User: The target is S-adenosylmethionine decarboxylase from Flavobacteriaceae.

Target sequence: MKKNNEKYIALKAEMFHFDTWLSTTNTDQLKHELETLLIDSGFNIVNFIEHNFPIKGYTAVWLLAESHLAIHTFPDQEKTYLQISSCNENKLAVLKQKIKIT

Starting nanobody, numbered sequentially along the chain: QVQLQESGGGLVQPGGSLRLSCAASGSIYYIFNMGWYRQAPGKQREQVATIYGNGYTEYADSVKGRFTISRDNAKNTVYLQMNSLKPEDTAVYYCNALVRLKSGSTEKSWGQGTQVTVSS

Predicted complex (target, then binder):
């Protein structure tokens, strides 16, 4: 470990975050548009996990090479929570600029 | 359903080359990634190379500089060019893909495997 090097410390465990609420709960729209958004923002999708909770909502996680994106739908409230973290600040900034799904 | 068909394996001398192909077929909407894993007898399956939808590639350290992964999007086919082959590259090579189907489902699929043997 190179604790005396400021360049190396800047790489150490700094995570950048973005979260927002979306108005759609349509799972096919969410999957399509968020996957397109991730790809267009330069993220590499490693794996994908999803689960439907009957009546209560839908949860999905995209595993990315540098972190993850997760969604949780709340259909009774007509909203979806989106959260993404990444150690790559630039890719996250591009994603924030490109996001159109609301 | 997605089916993956590998080809191009075989027997080659050390220092030789092989090119693997893997064609994906089925009701494919989008391929998030495709690549190869390998498994030698008595060992765990390990990643060899992966290509992502945006063209980004990853390699195991043991094959960097010797193997090149590429993709033909029109054919949903991925290729692994293997140069400077070594006996330790001997394994069954499996194609893998993470795919969004036209139905909306996501599927992680494996090929049947193709044997690569590097021996004098």
């Amino acid at each position: 470990m190179k604790k005396n090097n400021e360049k190396y410390i800047a790489l150490k465990a700094e995570m950048f975050h973005f979260d927002t609420w979306l108005s759609t709960t349509n799972t096919d729209q969410l999957k399509h548009e968020l996957e397109t958004l991730l790809i267009d923002s330069g993220f590499n999708i490693v794996n994908f996990i999803e689960h439907n909770f009957p009546i209560k909502g839908y949860t999905a996680v995209w595993l990315l090479a540098e972190s993850h994106l997760a969604i949780h739908t709340f259909p009774d409230q007509e909203k979806t929570y989106l959260q993404i973290s990444s150690c790559n600040e630039n890719k996250l900034a591009v994603l924030k600029q490109k996001i159109k799904i609301t | 359903q997605v089916q993956l068909q590998e080809s191009g394996g075989g027997l080659v001398q050390p220092g030789g080359s092989l090119r693997l192909s893997c064609a994906a077929s089925g009701s494919i909407y989008y391929i998030f990634n495709m690549g190869w894993y390998r498994q030698a007898p008595g060992k765990q399956r390990e990643q060899v190379a992966t290509i992502y939808g945006n063209g980004y590639t990853e390699y195991a350290d043991s094959v960097k500089g010797r193997f090149t992964i590429s993709r033909d999007n029109a054919k949903n086919t991925v290729y692994l060019q293997m140069n400077s082959l070594k006996p330790e590259d001997t394994a069954v090579y499996y194609c893998n893909a993470l795919v969004r189907l036209k139905s909306g489902s996501t599927e992680k699929s494996w090929g049947q495997g193709t044997q690569v043997t590097v021996s004098s």

Expert: Every structure and binding outcome here comes from computation, and nothing has been measured.

User: What does Y30R, in the nanobody's CDR1, do?

Expert: Predicted affinity rises. The binder's Tyr30 rests against Ile39 in a target helix. Arginine keeps that contact and adds a hydrogen bond to Thr36 of the same helix. Its long carbon chain can lie along a nonpolar side chain while its tip reaches a polar partner, which probably explains the gain. Y30R is carried forward.

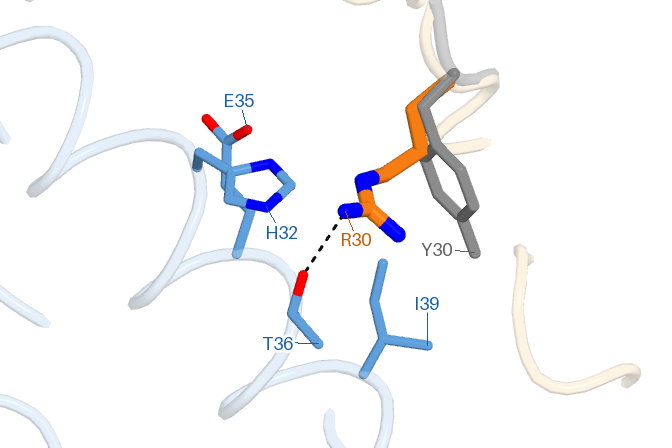
Y30R near the target's His32, Glu35, Thr36 and Ile39, with the old side chain in gray, the new one in orange and target residues in blue. Each close-up shows one of several predicted models, with close polar atoms joined by dashes; the discussion ignores those that don't recur across predictions.

User: Starting from that design, what about V99A in CDR3?

Expert: Predicted affinity is essentially unchanged. Neither valine nor alanine makes a lasting contact with the target here, so shortening the side chain seems to cost little. The binder's neighboring Arg100 picks up a contact with the target's Lys31, without a clear benefit. Val99 stays.

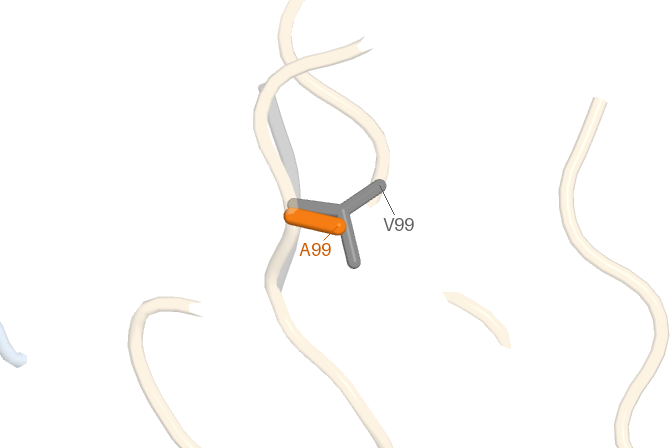
V99A, with no target residue close enough to be drawn.

User: And Y56F, in CDR2?

Expert: It is predicted to bind about as tightly as the best design so far. Both rings lie against Asn44 in a target loop. Phenylalanine is tyrosine without the hydroxyl, so that group appears to contribute little. The design keeps Tyr56.

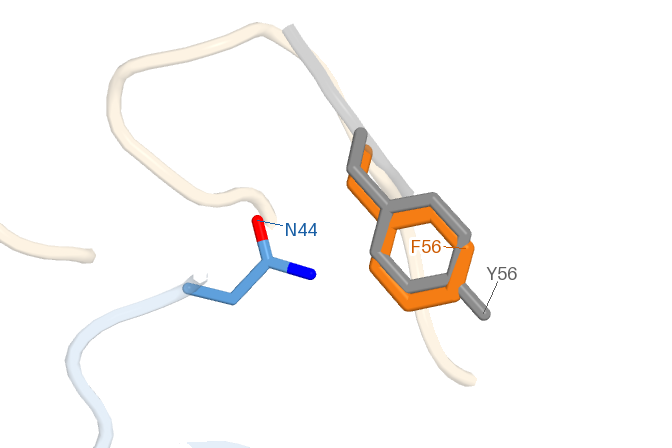
Y56F beside the target's Asn44.

User: How does R100H, in CDR3, fare?

Expert: Predicted affinity falls. The binder's Arg100 forms a salt bridge with Glu35 on the target helix, although it also sits near the like charge of the target's Lys31. Histidine avoids that repulsion, touches the target's His32 and Glu35, and hydrogen bonds to the glutamate. It is shorter and mostly uncharged, however, and these contacts apparently do not make up for the lost salt bridge. Arg100 is retained.

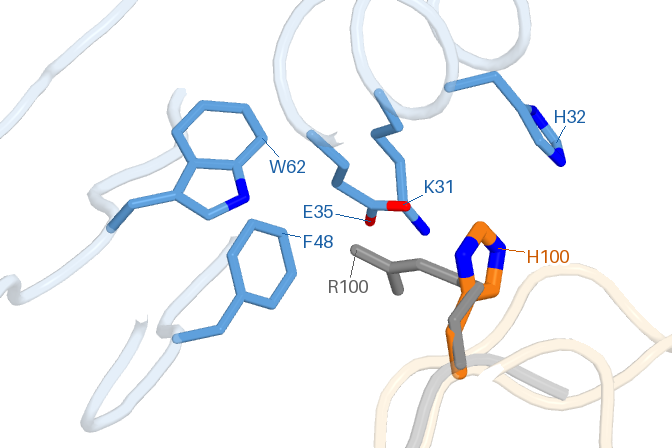
R100H among the target's Lys31, His32, Glu35, Phe48 and Trp62.

User: What happens with G104L, further along CDR3?

Expert: Predicted affinity holds about level. The binder's Gly104 hydrogen bonds to the target's Lys31 through its backbone, and leucine preserves that bond. The new side chain also reaches the target's Asp28, but a nonpolar group is a poor partner for a carboxylate, which may be why the extra contact brings no gain. Gly104 remains.

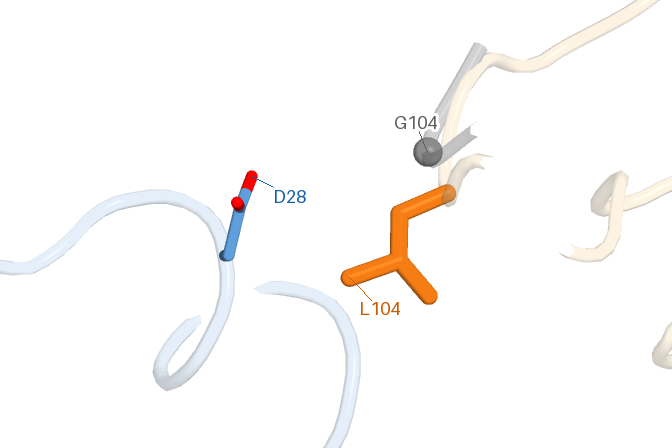
G104L next to the target's Asp28.

User: What is the effect of Y52R, in CDR2?

Expert: This variant is predicted to bind much more weakly. The binder's Tyr52 lies across the target's Asn44, Ile45 and Val46, where a loop runs into a strand. With arginine, the nanobody cannot be placed reliably on the target, so there are no new contacts to interpret. A flexible, charged side chain is plausibly a poor substitute for a broad ring on this uncharged patch. The mutation is dropped.

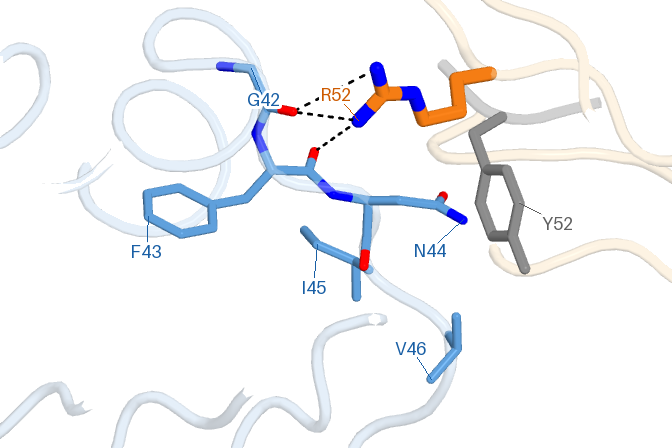
Y52R alongside the target's Gly42, Phe43, Asn44, Ile45 and Val46.

User: What about F32Y, in CDR1?

Expert: Predicted affinity decreases. The binder's Phe32 sits against the target's Glu35 and Ile45, between the helix and the loop. The tyrosine variant has no dependable modelled arrangement, so any explanation is tentative. The added hydroxyl may crowd the site or be buried without a suitable partner. Phe32 stays for this step.

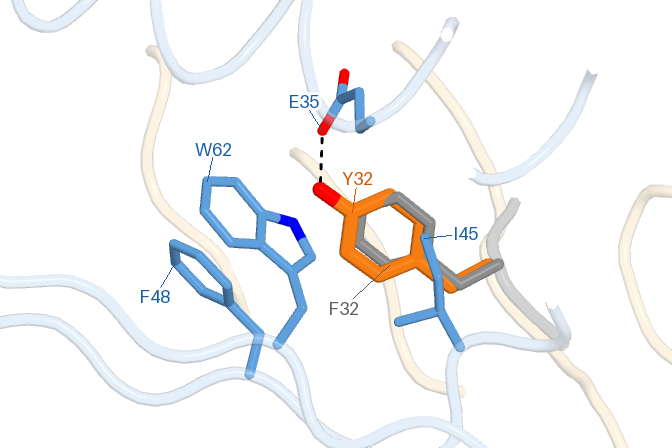
F32Y near the target's Glu35, Ile45, Phe48 and Trp62.

User: How does R100L compare with the best design so far?

Expert: Predicted affinity drops sharply. Leucine removes the charge close to the target's Lys31, but it can offer Glu35 neither a salt bridge nor a hydrogen bond, and the modelled complex becomes uncertain. The attraction to the glutamate seems to matter more than the repulsion from the lysine. The binder keeps Arg100.

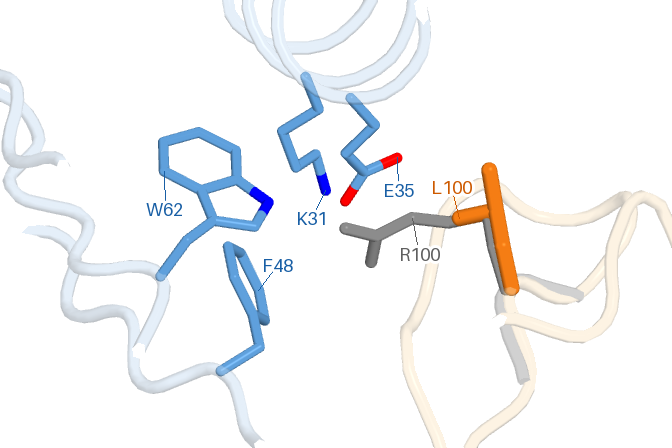
R100L with the target's Lys31, Glu35, Phe48 and Trp62.

User: And R100Y?

Expert: It too is predicted to bind far more weakly, and no clear binding arrangement emerges. Tyrosine can donate a hydrogen bond, but its bulky, rigid ring lacks arginine's charge and flexibility. Simply having a polar group here is apparently not enough to replace the salt bridge to the target's Glu35. This mutation is also left out.

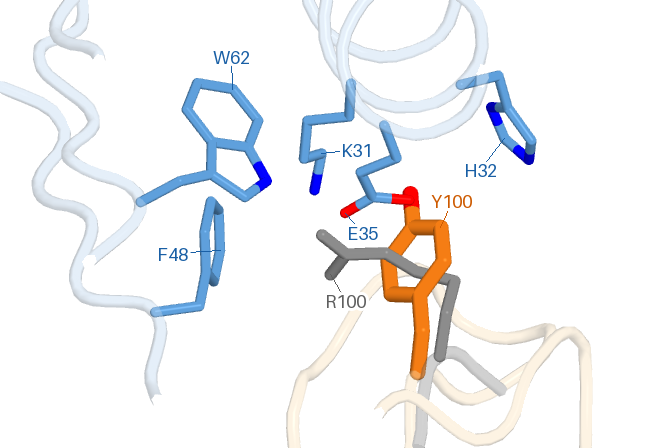
R100Y surrounded by the target's Lys31, His32, Glu35, Phe48 and Trp62.

User: What does Y52F do?

Expert: There is no appreciable change in predicted affinity. Phenylalanine covers the same target residues as tyrosine: Asn44, Ile45 and Val46. This suggests that the ring does the work and the hydroxyl is dispensable. With nothing gained, the binder retains Tyr52.

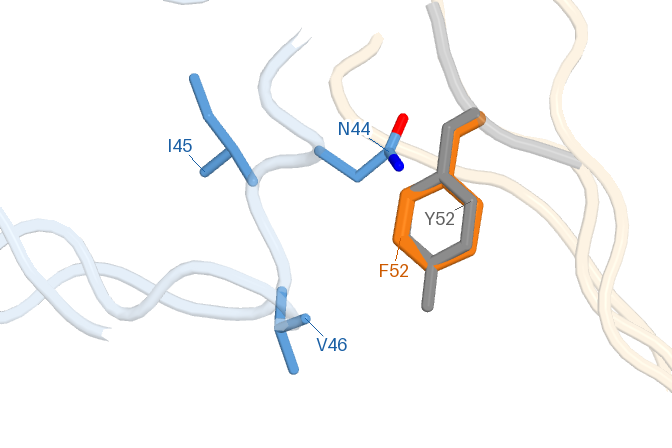
Y52F against the target's Asn44, Ile45 and Val46.

User: And Y52H, at the same position?

Expert: The histidine variant is predicted to bind more weakly. Its position on the target is uncertain, so I cannot say which of tyrosine's contacts survive. Histidine is aromatic, but smaller and more polar. Taken with the arginine and phenylalanine results, this suggests that the surface around the target's Ile45 and Val46 prefers a larger, mostly nonpolar ring. Tyr52 stays.

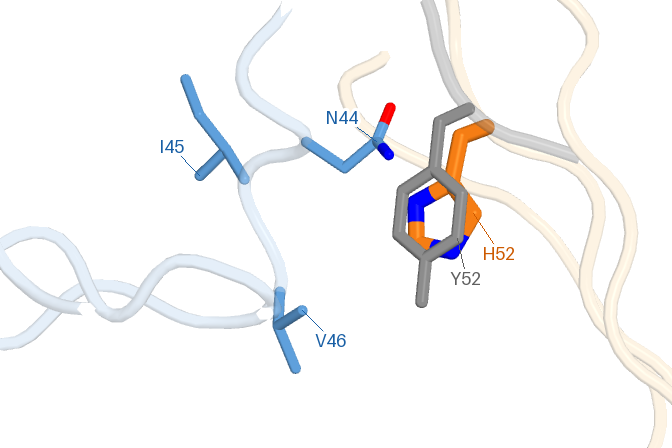
Y52H near the target's Asn44, Ile45 and Val46.

User: What comes of T106K, in CDR3?

Expert: Predicted affinity falls. The binder's Thr106 touches Phe48 on the target strand. Lysine keeps that contact and adds a hydrogen bond to the backbone of Phe48, so the contacts do not explain the loss. Holding a long, charged side chain in place may cost more than the bond returns, but that is conjecture. Thr106 is kept.

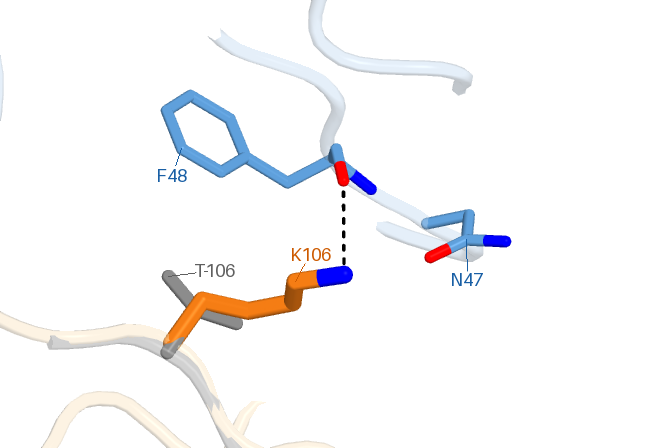
T106K beside the target's Asn47 and Phe48.

User: How about L98F, also in CDR3?

Expert: Predicted affinity increases greatly. The binder's Leu98 touches only Asn47 on the target strand, whereas phenylalanine spans both Val46 and Asn47. The broader, flat side chain probably covers this stretch more fully.

Contacts shift elsewhere too. The binder's Arg30 gains a hydrogen bond to the backbone of the target's His32 and leans on Glu35. The binder's Asn54 now meets the target's Ile39, while its Gly104 loses the backbone bond to Lys31. Some of the benefit may therefore come from the nanobody settling differently. Y30R/L98F becomes the best design so far.

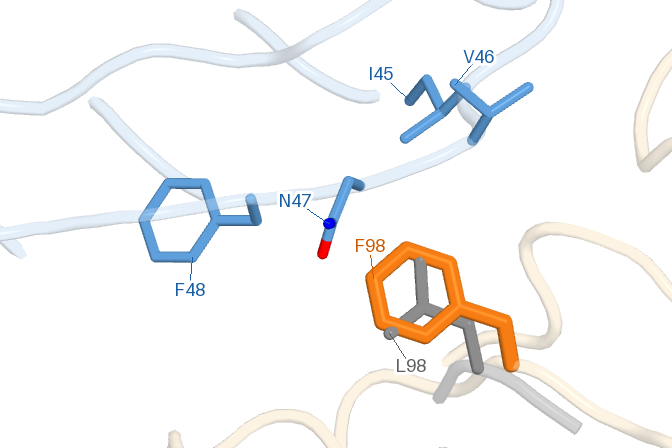
L98F along the target's Ile45, Val46, Asn47 and Phe48.

User: On that background, what does R100I do?

Expert: The loss in predicted affinity is large. In this design, the binder's Arg100 rests on the target's Phe48 as well as pairing with Glu35. Isoleucine is short, branched and nonpolar, and it leaves the placement of the nanobody unresolved. Even with Phe98 in the binder, the salt bridge appears hard to do without. Arg100 is retained.

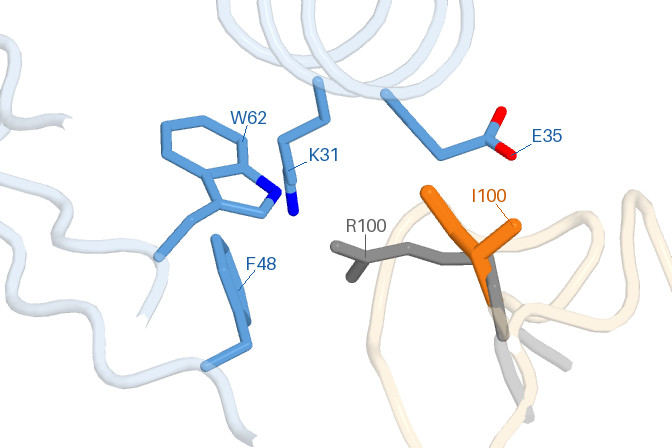
R100I among the target's Lys31, Glu35, Phe48 and Trp62.

User: What about F32L, in CDR1?

Expert: This design is predicted to bind more tightly. Leucine touches the same target residues as phenylalanine, Glu35 and Ile45, so its own contacts do not account for the gain.

Around it, the binder's Tyr52 shifts from the target's Val46 to Ile45, and the binder's Arg30 lets go of Ile39. The target's Lys31 gains a contact with the binder's Arg100 and recovers its bond to the Gly104 backbone. A smaller nonpolar side chain may let the loops seat better, which would also fit the loss seen with the larger tyrosine. F32L is carried forward.

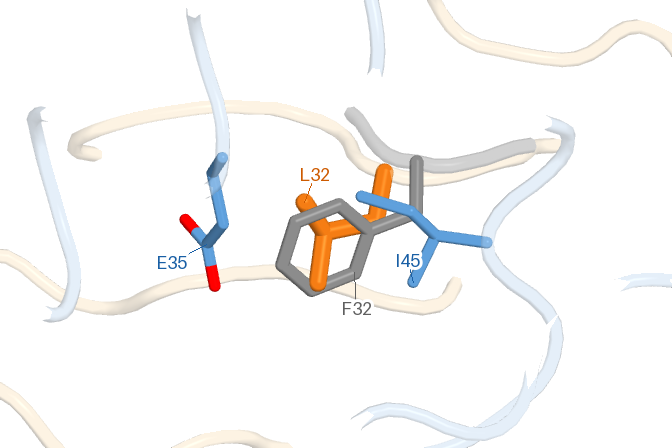
F32L next to the target's Glu35 and Ile45.

User: And F98P, in CDR3?

Expert: Predicted affinity falls steeply. By this step, the binder's Phe98 covers the target's Val46, Asn47 and Phe48. Proline has far less surface to offer, restricts the backbone and lacks an amide hydrogen, so it could both remove packing and distort CDR3. The modelled complex is too uncertain to separate these effects. Phe98 stays.

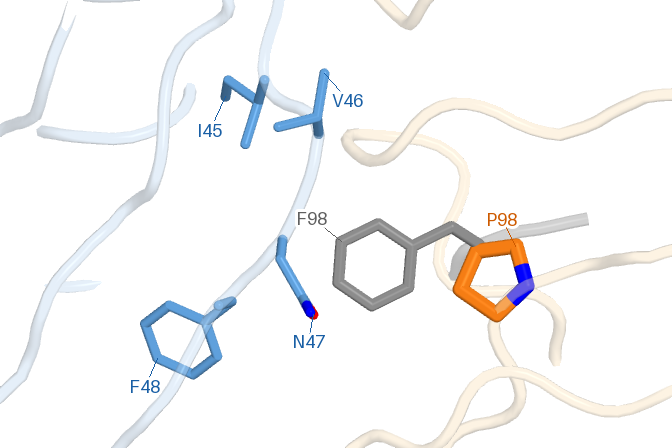
F98P near the target's Ile45, Val46, Asn47 and Phe48.

User: Which design is best overall?

Expert: Y30R/F32L/L98F is predicted to bind much more tightly than the starting nanobody, and its interface is modelled with confidence.

Final sequence: QVQLQESGGGLVQPGGSLRLSCAASGSIYRILNMGWYRQAPGKQREQVATIYGNGYTEYADSVKGRFTISRDNAKNTVYLQMNSLKPEDTAVYYCNAFVRLKSGSTEKSWGQGTQVTVSS

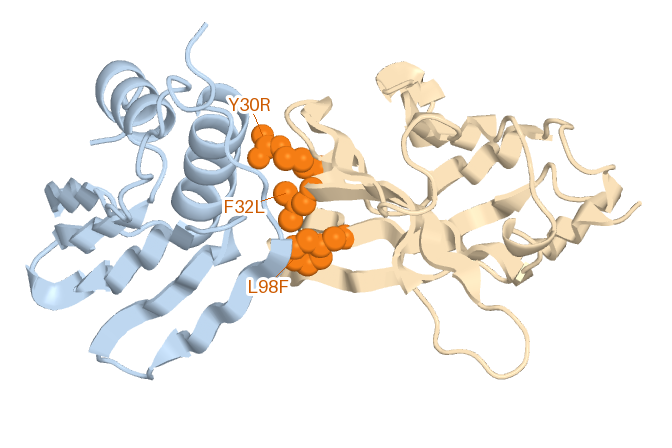
The whole final complex, with the target in pale blue, the binder in pale orange and the side chains that differ from the start as orange spheres.

User: What does this target want from a binder?

Expert: The predictions favor charged, polar partners for its helix and nonpolar cover for the adjoining loop and strand. On the helix, they favor arginine at binder positions 30 and 100. In the final design both form salt bridges with the target's Glu35, and Arg30 also hydrogen bonds to Thr36 and the His32 backbone.

For packing, they favor a compact leucine at binder position 32 against the target's Ile45, tyrosine or phenylalanine at 52 over Asn44 and Ile45, and phenylalanine at 98 across Val46, Asn47 and Phe48. The binder's Asn33 and Asn54 hydrogen bond to the target loop, though neither is tested by mutation. Binder positions 56, 99 and 104 tolerate the one substitution tried at each.

The predictions argue against histidine, leucine, isoleucine or tyrosine at binder position 100, arginine or histidine at 52, tyrosine at 32, proline at 98 and lysine at 106.